How does a binder grip a surface that mixes charge with grease? This site on a sulfurtransferase from Gammaproteobacteria sets glutamates beside hydrophobic side chains, with exposed backbone and a lysine-bearing loop nearby. A nanobody must cover the nonpolar parts while replacing the water it strips from the polar ones.

Target: MVLQLDDSGYLNDLEDWDEGTAYQLAQLESIQLTEEHWELIELARLYYVEFDHAPAMRPLVKWVKQIAGPKKGNSIYLHKLFPVSPAKQLARISGLPKPTKCL

Starting nanobody: EVQLLESGGGEVQPGGSLRLSCAASGFTIEGYYSSWYRQAPGKQREWVSTISSGGSTDYAESVKGRFTISRDNAKNTLYLQMSSLRAEDTAVYYCATIVRPSPGDYAYISLYWGQGTLVTVKP

Computed backbone of the complex, before any changes:
């Protein structure tokens, strides 16, 4: 199957995203999606619904902490699941645009 | 229609116990992220506790060891068991759940809130 991605690895058409696409995107990042990954994907997509942009790292940590608590809302936990760049990897895998800090 | 309905609030003496219920309708609560929040008069709403999709739990430090979150999938209901209640626990308590149209449909995610139930711990 062929993904339509921009030069930075983000989906060209975000409306085409589904669970199957998420597994393909994760495969490109060498990530095996677990229940814990899907929980973060859910929270990232909820953030996008609420704020119309993807969260950068600090807003992402705060958002996860406010919804799921401090055990998951921290940098160590996020890097465990998305080891290279959590905010960017999560946004790509979640079918979201590139994260921004200011909005 | 998705709805969350809290109940179980009331007046209680310090050191007492209450169990709050949050009955879900329009979706199956199993496998979704559910939380309790509270808002005391004149204060911002604060996070109290969460139960994850997989059943793991976490608590605000101020309630740890006194409050227990649980989910009864057969009754489609979220609970907050509160014990050793203090005057500082007086607030309107809200349940919230992240809901999807179906377990595998992550494209359309919404956060739903209940109406709140008042807990008053007498001074």
């Amino acid at each position: 199957m062929v993904l339509q991605l921009d030069d930075s690895g983000y989906l060209n058409d975000l409306e085409d995203w589904d669970e199957g696409t998420a597994y393909q995107l994760a495969q490109l990042e060498s990530i095996q999606l677990t229940e814990e990954h899907w929980e973060l994907i859910e929270l990232a997509r909820l953030y996008y619904v609420e704020f119309d942009h993807a969260p950068a790292m600090r807003p992402l940590v705060k958002w996860v902490k406010q919804i799921a608590g401090p055990k998951k809302g921290n940098s160590i936990y996020l890097h465990k699941l998305f080891p290279v760049s959590p905010a960017k990897q999560l946004a790509r895998i979640s079918g979201l645009p590139k994260p921004t800090k200011c909005l | 229609e998705v709805q969350l309905l809290e109940s179980g609030g009331g007046e209680v003496q310090p050191g007492g116990s209450l169990r709050l219920s949050c009955a879900a309708s329009g979706f199956t609560i199993e496998g979704y992220y559910s939380s309790w929040y509270r808002q005391a008069p004149g204060k911002q709403r604060e996070w109290v506790s969460t139960i994850s999709s997989g059943g793991s739990t976490d608590y605000a430090e101020s309630v740890k060891g006194r409050f227990t979150i649980s989910r009864d999938n057969a009754k489609n209901t979220l609970y907050l068991q509160m014990s050793s209640l203090r005057a500082e626990d007086t607030a309107v308590y809200y349940c919230a759940t992240i809901v999807r149209p179906s377990p595998g449909d992550y494209a359309y995610i919404s956060l739903y809130w209940g109406q709140g139930t008042l807990v008053t711990v007498k001074p």

All structures and binding effects here are computed, and only experiments could confirm them. Numbering runs sequentially along each chain, without an antibody scheme. Mutations are always in the nanobody, whose binding loops are CDR1, CDR2 and CDR3.

## Ser52Thr and Pro101Ser

Ser52 in CDR2 grazes target Glu39 and Lys72, while Pro101 in CDR3 has no steady partner. What do Ser52Thr and Pro101Ser do?

The mutant is more likely to bind, by the model, and becomes the current lead. Thr52 packs against and hydrogen-bonds to Glu39, and binder Tyr33 gains contacts with target Leu43 and the Glu39 backbone. Ser101 makes no lasting contact, so threonine is the likelier contributor, though neither is tested alone.

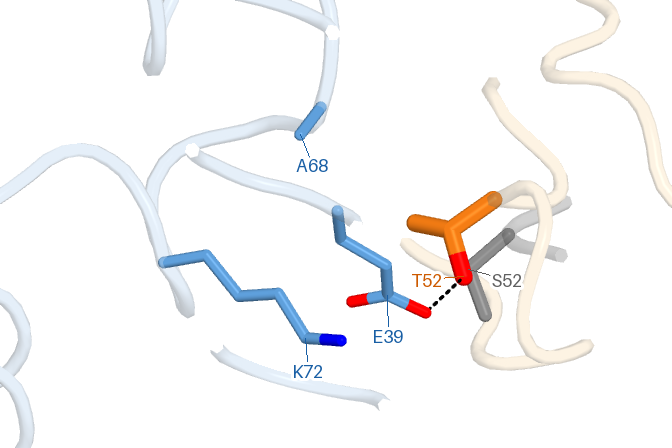
Ser52Thr near Glu39, Ala68 and Lys72, with the old side chain gray, the new one orange and target residues blue. Each close-up shows one of several predicted models, with close polar atoms joined by dashes; the text counts only contacts that most of the models share.

## Ser35Arg and Asp58Pro

Ser35 in CDR1 hydrogen-bonds to the backbone of target Ile67. Asp58 in CDR2 lies against target Gly69, Pro70 and Lys71, bonding to the lysine's backbone. How do Ser35Arg and Asp58Pro fare?

The model finds binding far less likely and gives no reliable pose. Arginine may crowd the interface, or proline may distort CDR2.

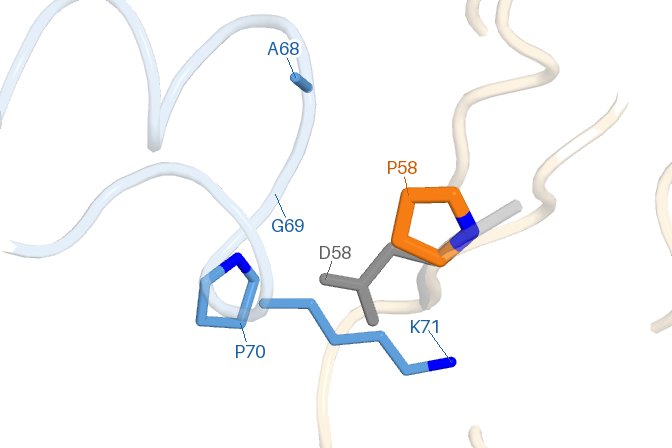
Asp58Pro overlaid on the lead's pose, beside target Ala68 through Lys71.

## Thr52Trp and Ile98Ala

Thr52 holds target Glu39, and Ile98 in CDR3 rests on target Glu42 and Leu46. What follows from Thr52Trp with Ile98Ala?

Predicted binding becomes much less likely, and the nanobody's placement is uncertain. Tryptophan may be too large, while alanine probably leaves a gap.

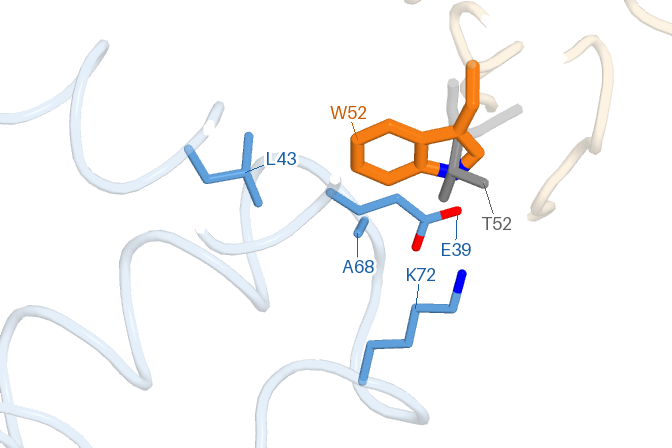
Thr52Trp among target Glu39, Leu43, Ala68 and Lys72.

## Ser35Leu and Ser53Tyr

Ser35 bonds to the target's Ile67 backbone, and Ser53 in CDR2 to its Glu42. What about Ser35Leu and Ser53Tyr?

By the model, this pair is far less likely to bind. Both new side chains pack against the old partners without the hydrogen bonds, possibly covering polar groups while leaving them unsatisfied.

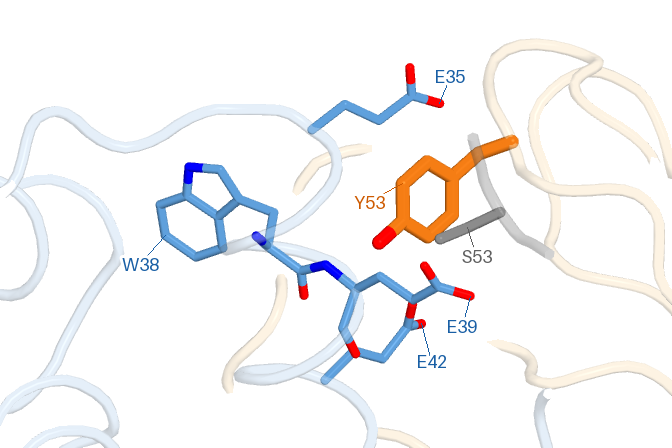
Ser53Tyr with target Glu35, Trp38, Glu39 and Glu42.

## Ala107Tyr and Leu111Asn

In CDR3, the Ala107 backbone bonds to target Arg45, and Leu111 leans on target Leu46. How do Ala107Tyr and Leu111Asn compare?

They make modelled binding far less likely, with no dependable pose. Added bulk at 107 or lost hydrophobic contact at 111 could be responsible.

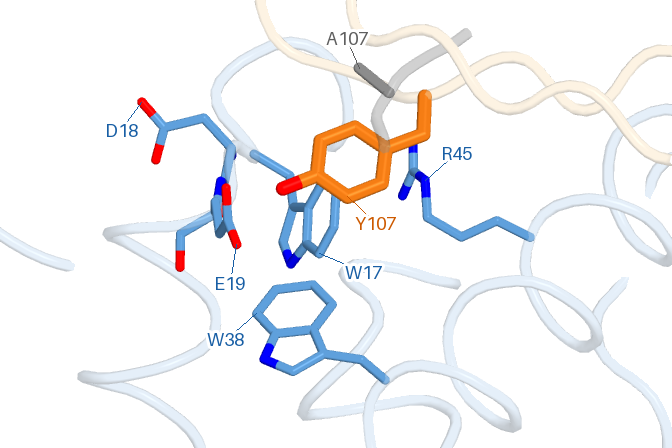
Ala107Tyr overlaid on the lead's pose, near target Trp17, Glu19, Trp38 and Arg45.

## Ala107Tyr

What does Ala107Tyr do alone, at that backbone bond to target Arg45?

It too is far less likely to bind in the model. Tyr107 loses the bond and only brushes target Glu15, Trp17 and Arg45. This mutation suffices for a large drop, perhaps because the ring displaces the loop; the effect of Leu111Asn stays unknown.

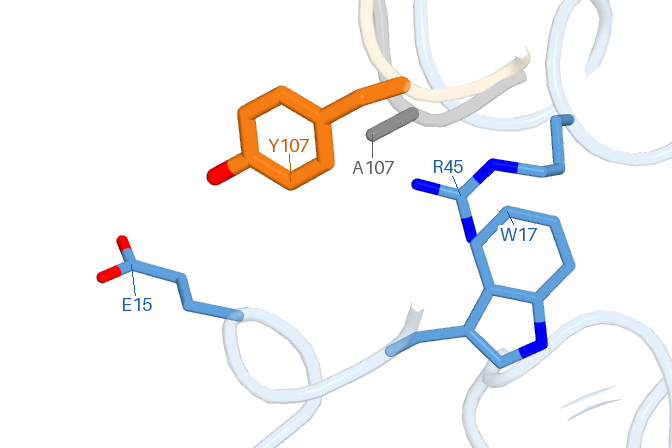
Ala107Tyr beside target Glu15, Trp17 and Arg45.

## Thr50Asp and Ser110Thr

Thr50 in CDR2 touches target Ile67 and Ala68, bonding to the Ile67 backbone. Ser110 in CDR3 skims target Leu46. What happens with Thr50Asp and Ser110Thr?

The computed chance of binding falls sharply, and no clear pose emerges. One plausible cause is that charged aspartate cannot donate a hydrogen bond to a backbone carbonyl.

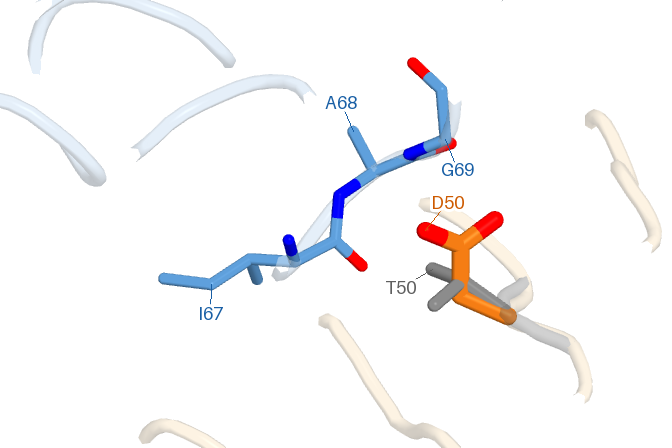
Thr50Asp overlaid on the lead's pose, by target Ile67, Ala68 and Gly69.

## Asp58Pro and Arg100Lys

Asp58 lines the target's Gly69 to Lys71 loop, and Arg100 in CDR3 forms a salt bridge with target Glu42. Where do Asp58Pro and Arg100Lys leave the design?

It is far less likely to bind, according to the model, which cannot place it reliably. Lysine keeps the charge, so suspicion falls on proline again, without proof.

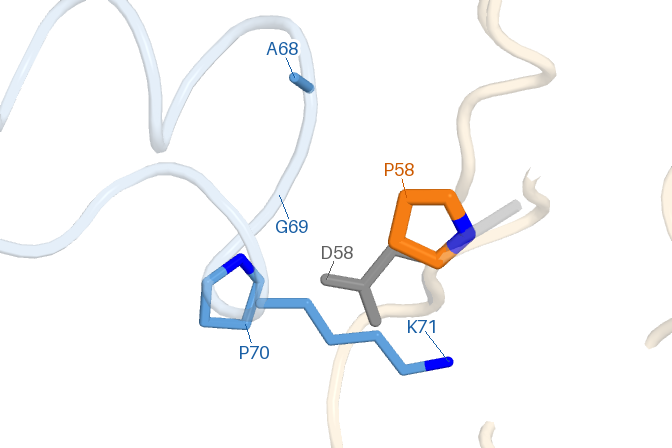
Asp58Pro superimposed on the lead's pose, along target Ala68 through Lys71.

## Thr52Leu and Gly54Ala

In CDR2, Thr52 and the Gly54 backbone both hydrogen-bond to target Glu39. What comes of Thr52Leu and Gly54Ala?

Binding is predicted to be much less likely. Leu52 lies against target Lys72, and Ala54 scarcely reaches target Glu35. Losing both bonds to Glu39 probably contributes.

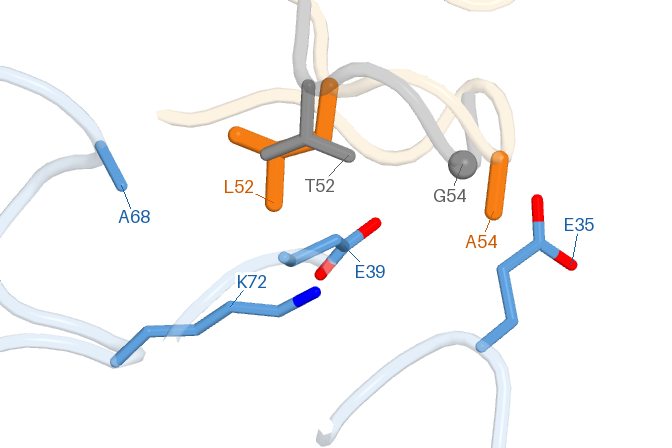
Thr52Leu and Gly54Ala with target Glu35, Glu39, Ala68 and Lys72.

## Ser53Ala and Ile109Val

Ser53 bonds to target Glu42, while Ile109 in CDR3 touches both Glu42 and Leu46. What is the effect of Ser53Ala and Ile109Val?

The model rates the mutant about as likely to bind, so the current lead stays. Ala53 loses its contact, and Val109 sits against target Arg45 and Leu46. The serine's bond appears dispensable, although other contacts shift and may compensate.

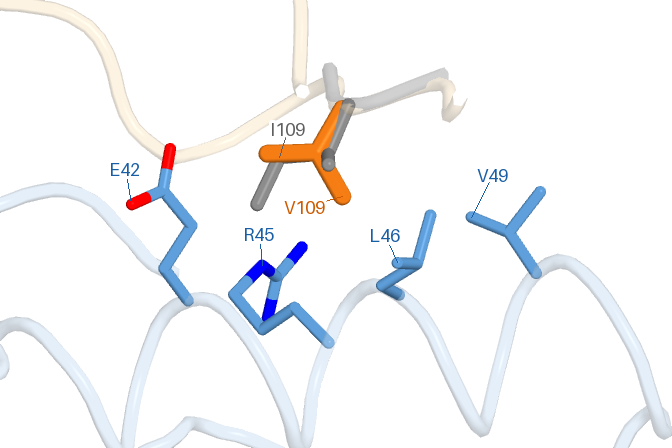
Ile109Val near target Glu42, Arg45, Leu46 and Val49.

## Thr50Leu and Tyr106Leu

Thr50 bonds to the target's Ile67 backbone. Tyr106 in CDR3 nestles among target Trp17, Glu19, Trp38 and Glu42, its backbone bonded to Arg45. How do Thr50Leu and Tyr106Leu perform?

This mutant is computed to be far less likely to bind and has no convincing pose. Leucine supplies neither threonine's hydroxyl nor tyrosine's ring, and either loss could matter.

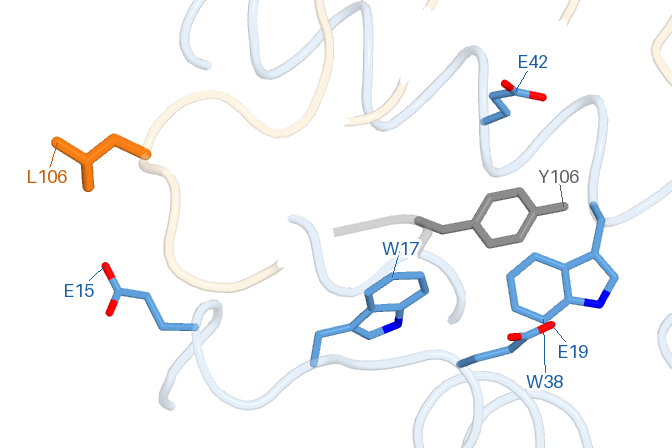
Tyr106Leu overlaid on the lead's pose, among target Trp17, Glu19, Trp38 and Glu42.

## Ser56Leu and Asp58Ala

In CDR2, Ser56 hydrogen-bonds to target Lys72, and Asp58 to the Lys71 backbone. What do Ser56Leu and Asp58Ala bring?

They leave the nanobody much less likely to bind, by the model, and its position unresolved. The target's lysine-bearing loop presumably prefers polar partners.

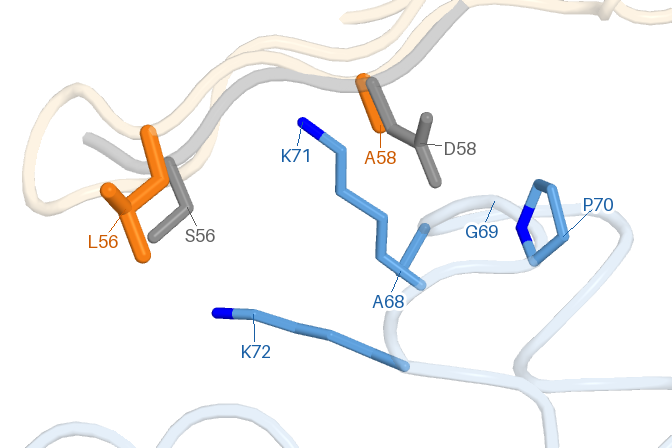
Ser56Leu and Asp58Ala overlaid on the lead's pose, beside target Ala68 through Lys72.

## Tyr33Arg and Ser35Gly

Tyr33 in CDR1 touches target Glu39, Glu42, Leu43 and Ala68, and Ser35 bonds to the Ile67 backbone. What changes with Tyr33Arg and Ser35Gly?

Binding becomes more likely in the model, and both mutations join the current lead. Arg33 forms a salt bridge with Glu39, despite the nearby positive charge of target Lys72. Gly35 has no steady contact, and binder Tyr37 now bonds to the Ile67 backbone in place of Ser35 and Thr50. Charge pairing, extra room or both may explain the gain.

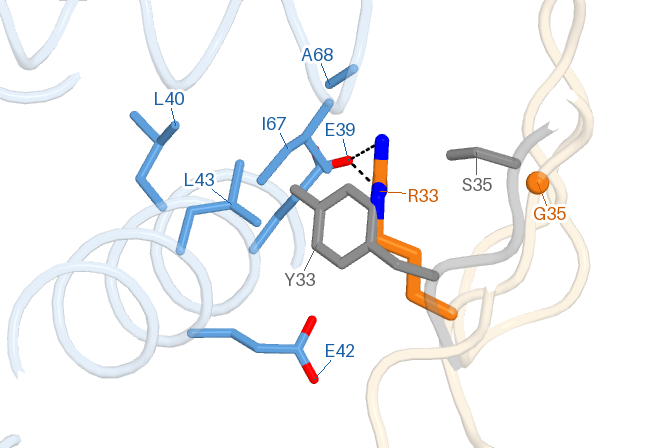
Tyr33Arg and Ser35Gly with target Glu39, Glu42, Leu43, Ile67 and Ala68.

## Gly104Phe

Gly104 in CDR3 lightly touches target Glu19. What does Gly104Phe do?

The predicted likelihood of binding hardly moves, and the current lead keeps glycine. Phe104 also just grazes Glu19, suggesting that the ring finds little to cover.

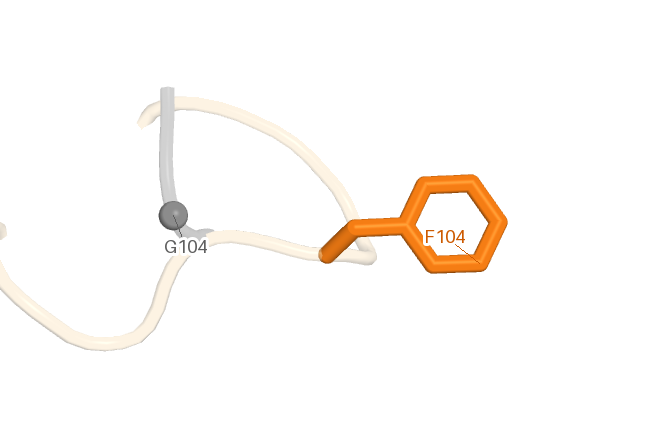
Gly104Phe, with the previous binder overlaid on the new pose.

## Arg33Lys

Arg33 both packs against target Glu39 and pairs with its charge. How does Arg33Lys compare?

The mutant is less likely to bind, by the model, so arginine stays. Lys33 forms salt bridges with target Glu39 and Glu42 but loses the packing. Arginine's broad, flat end may therefore matter beyond its charge.

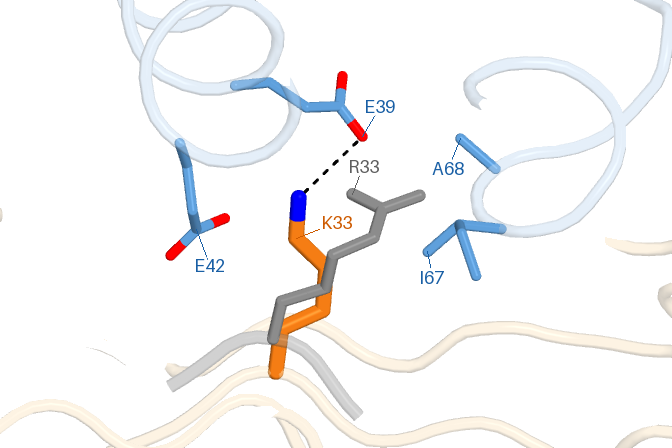
Arg33Lys near target Glu39, Glu42, Ile67 and Ala68.

## Ile109Pro

Ile109 rests against target Glu42 and Leu46. What results from Ile109Pro?

The model judges this mutant more likely to bind, making it the current lead. Pro109 contacts target Arg45 and Leu46. Valine reaches the same residues in a mutant that shows no gain, so contacts alone do not explain this; proline may stiffen CDR3 in a suitable shape.

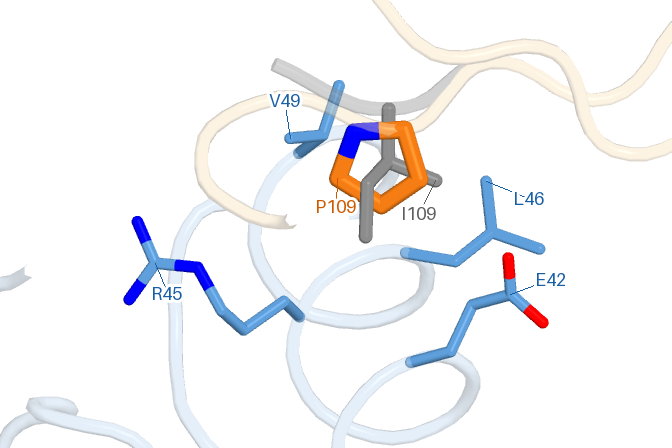
Ile109Pro beside target Glu42, Arg45, Leu46 and Val49.

## What this target wants

The best design carries Tyr33Arg, Ser35Gly, Ser52Thr, Pro101Ser and Ile109Pro. By the model, it is far more likely to bind than the start, and its interface is confidently predicted.

Final nanobody: EVQLLESGGGEVQPGGSLRLSCAASGFTIEGYRSGWYRQAPGKQREWVSTITSGGSTDYAESVKGRFTISRDNAKNTLYLQMSSLRAEDTAVYYCATIVRSSPGDYAYPSLYWGQGTLVTVKP

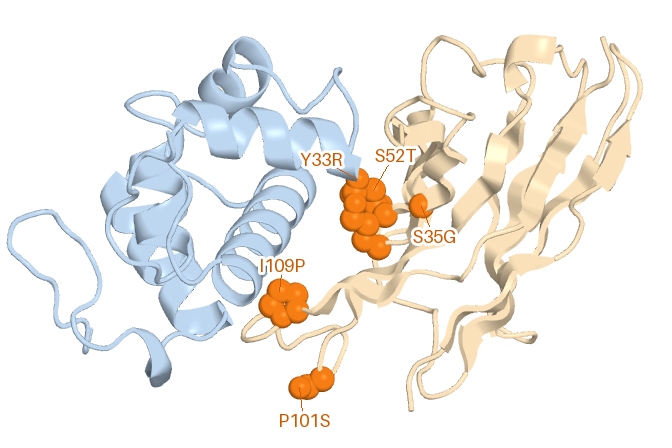
The final complex, with the target pale blue, the binder pale orange and side chains that differ from the start as orange spheres.

Against the target's glutamates, the predictions favor arginine at binder positions 33 and 100, pairing with Glu39 and Glu42. They also favor a small hydroxyl side chain at 52, where threonine ends up bonded to target Glu35. Across the site, binder Tyr37 meets the Ile67 backbone, Trp47 covers Ala68 through Pro70, and Asp58 pairs with Lys71.

In CDR3, the favored arrangement sets aromatic Tyr106 against target Trp17 and Trp38, keeps 107 small for its backbone bond to Arg45, and gathers nonpolar Ile98, Pro109 and Leu111 around target Leu46.

Single mutants argue against tyrosine at 107 and lysine at 33. Less directly, the paired predictions discourage bulk at 35, 52 and 53, and replacing Thr50 or Asp58.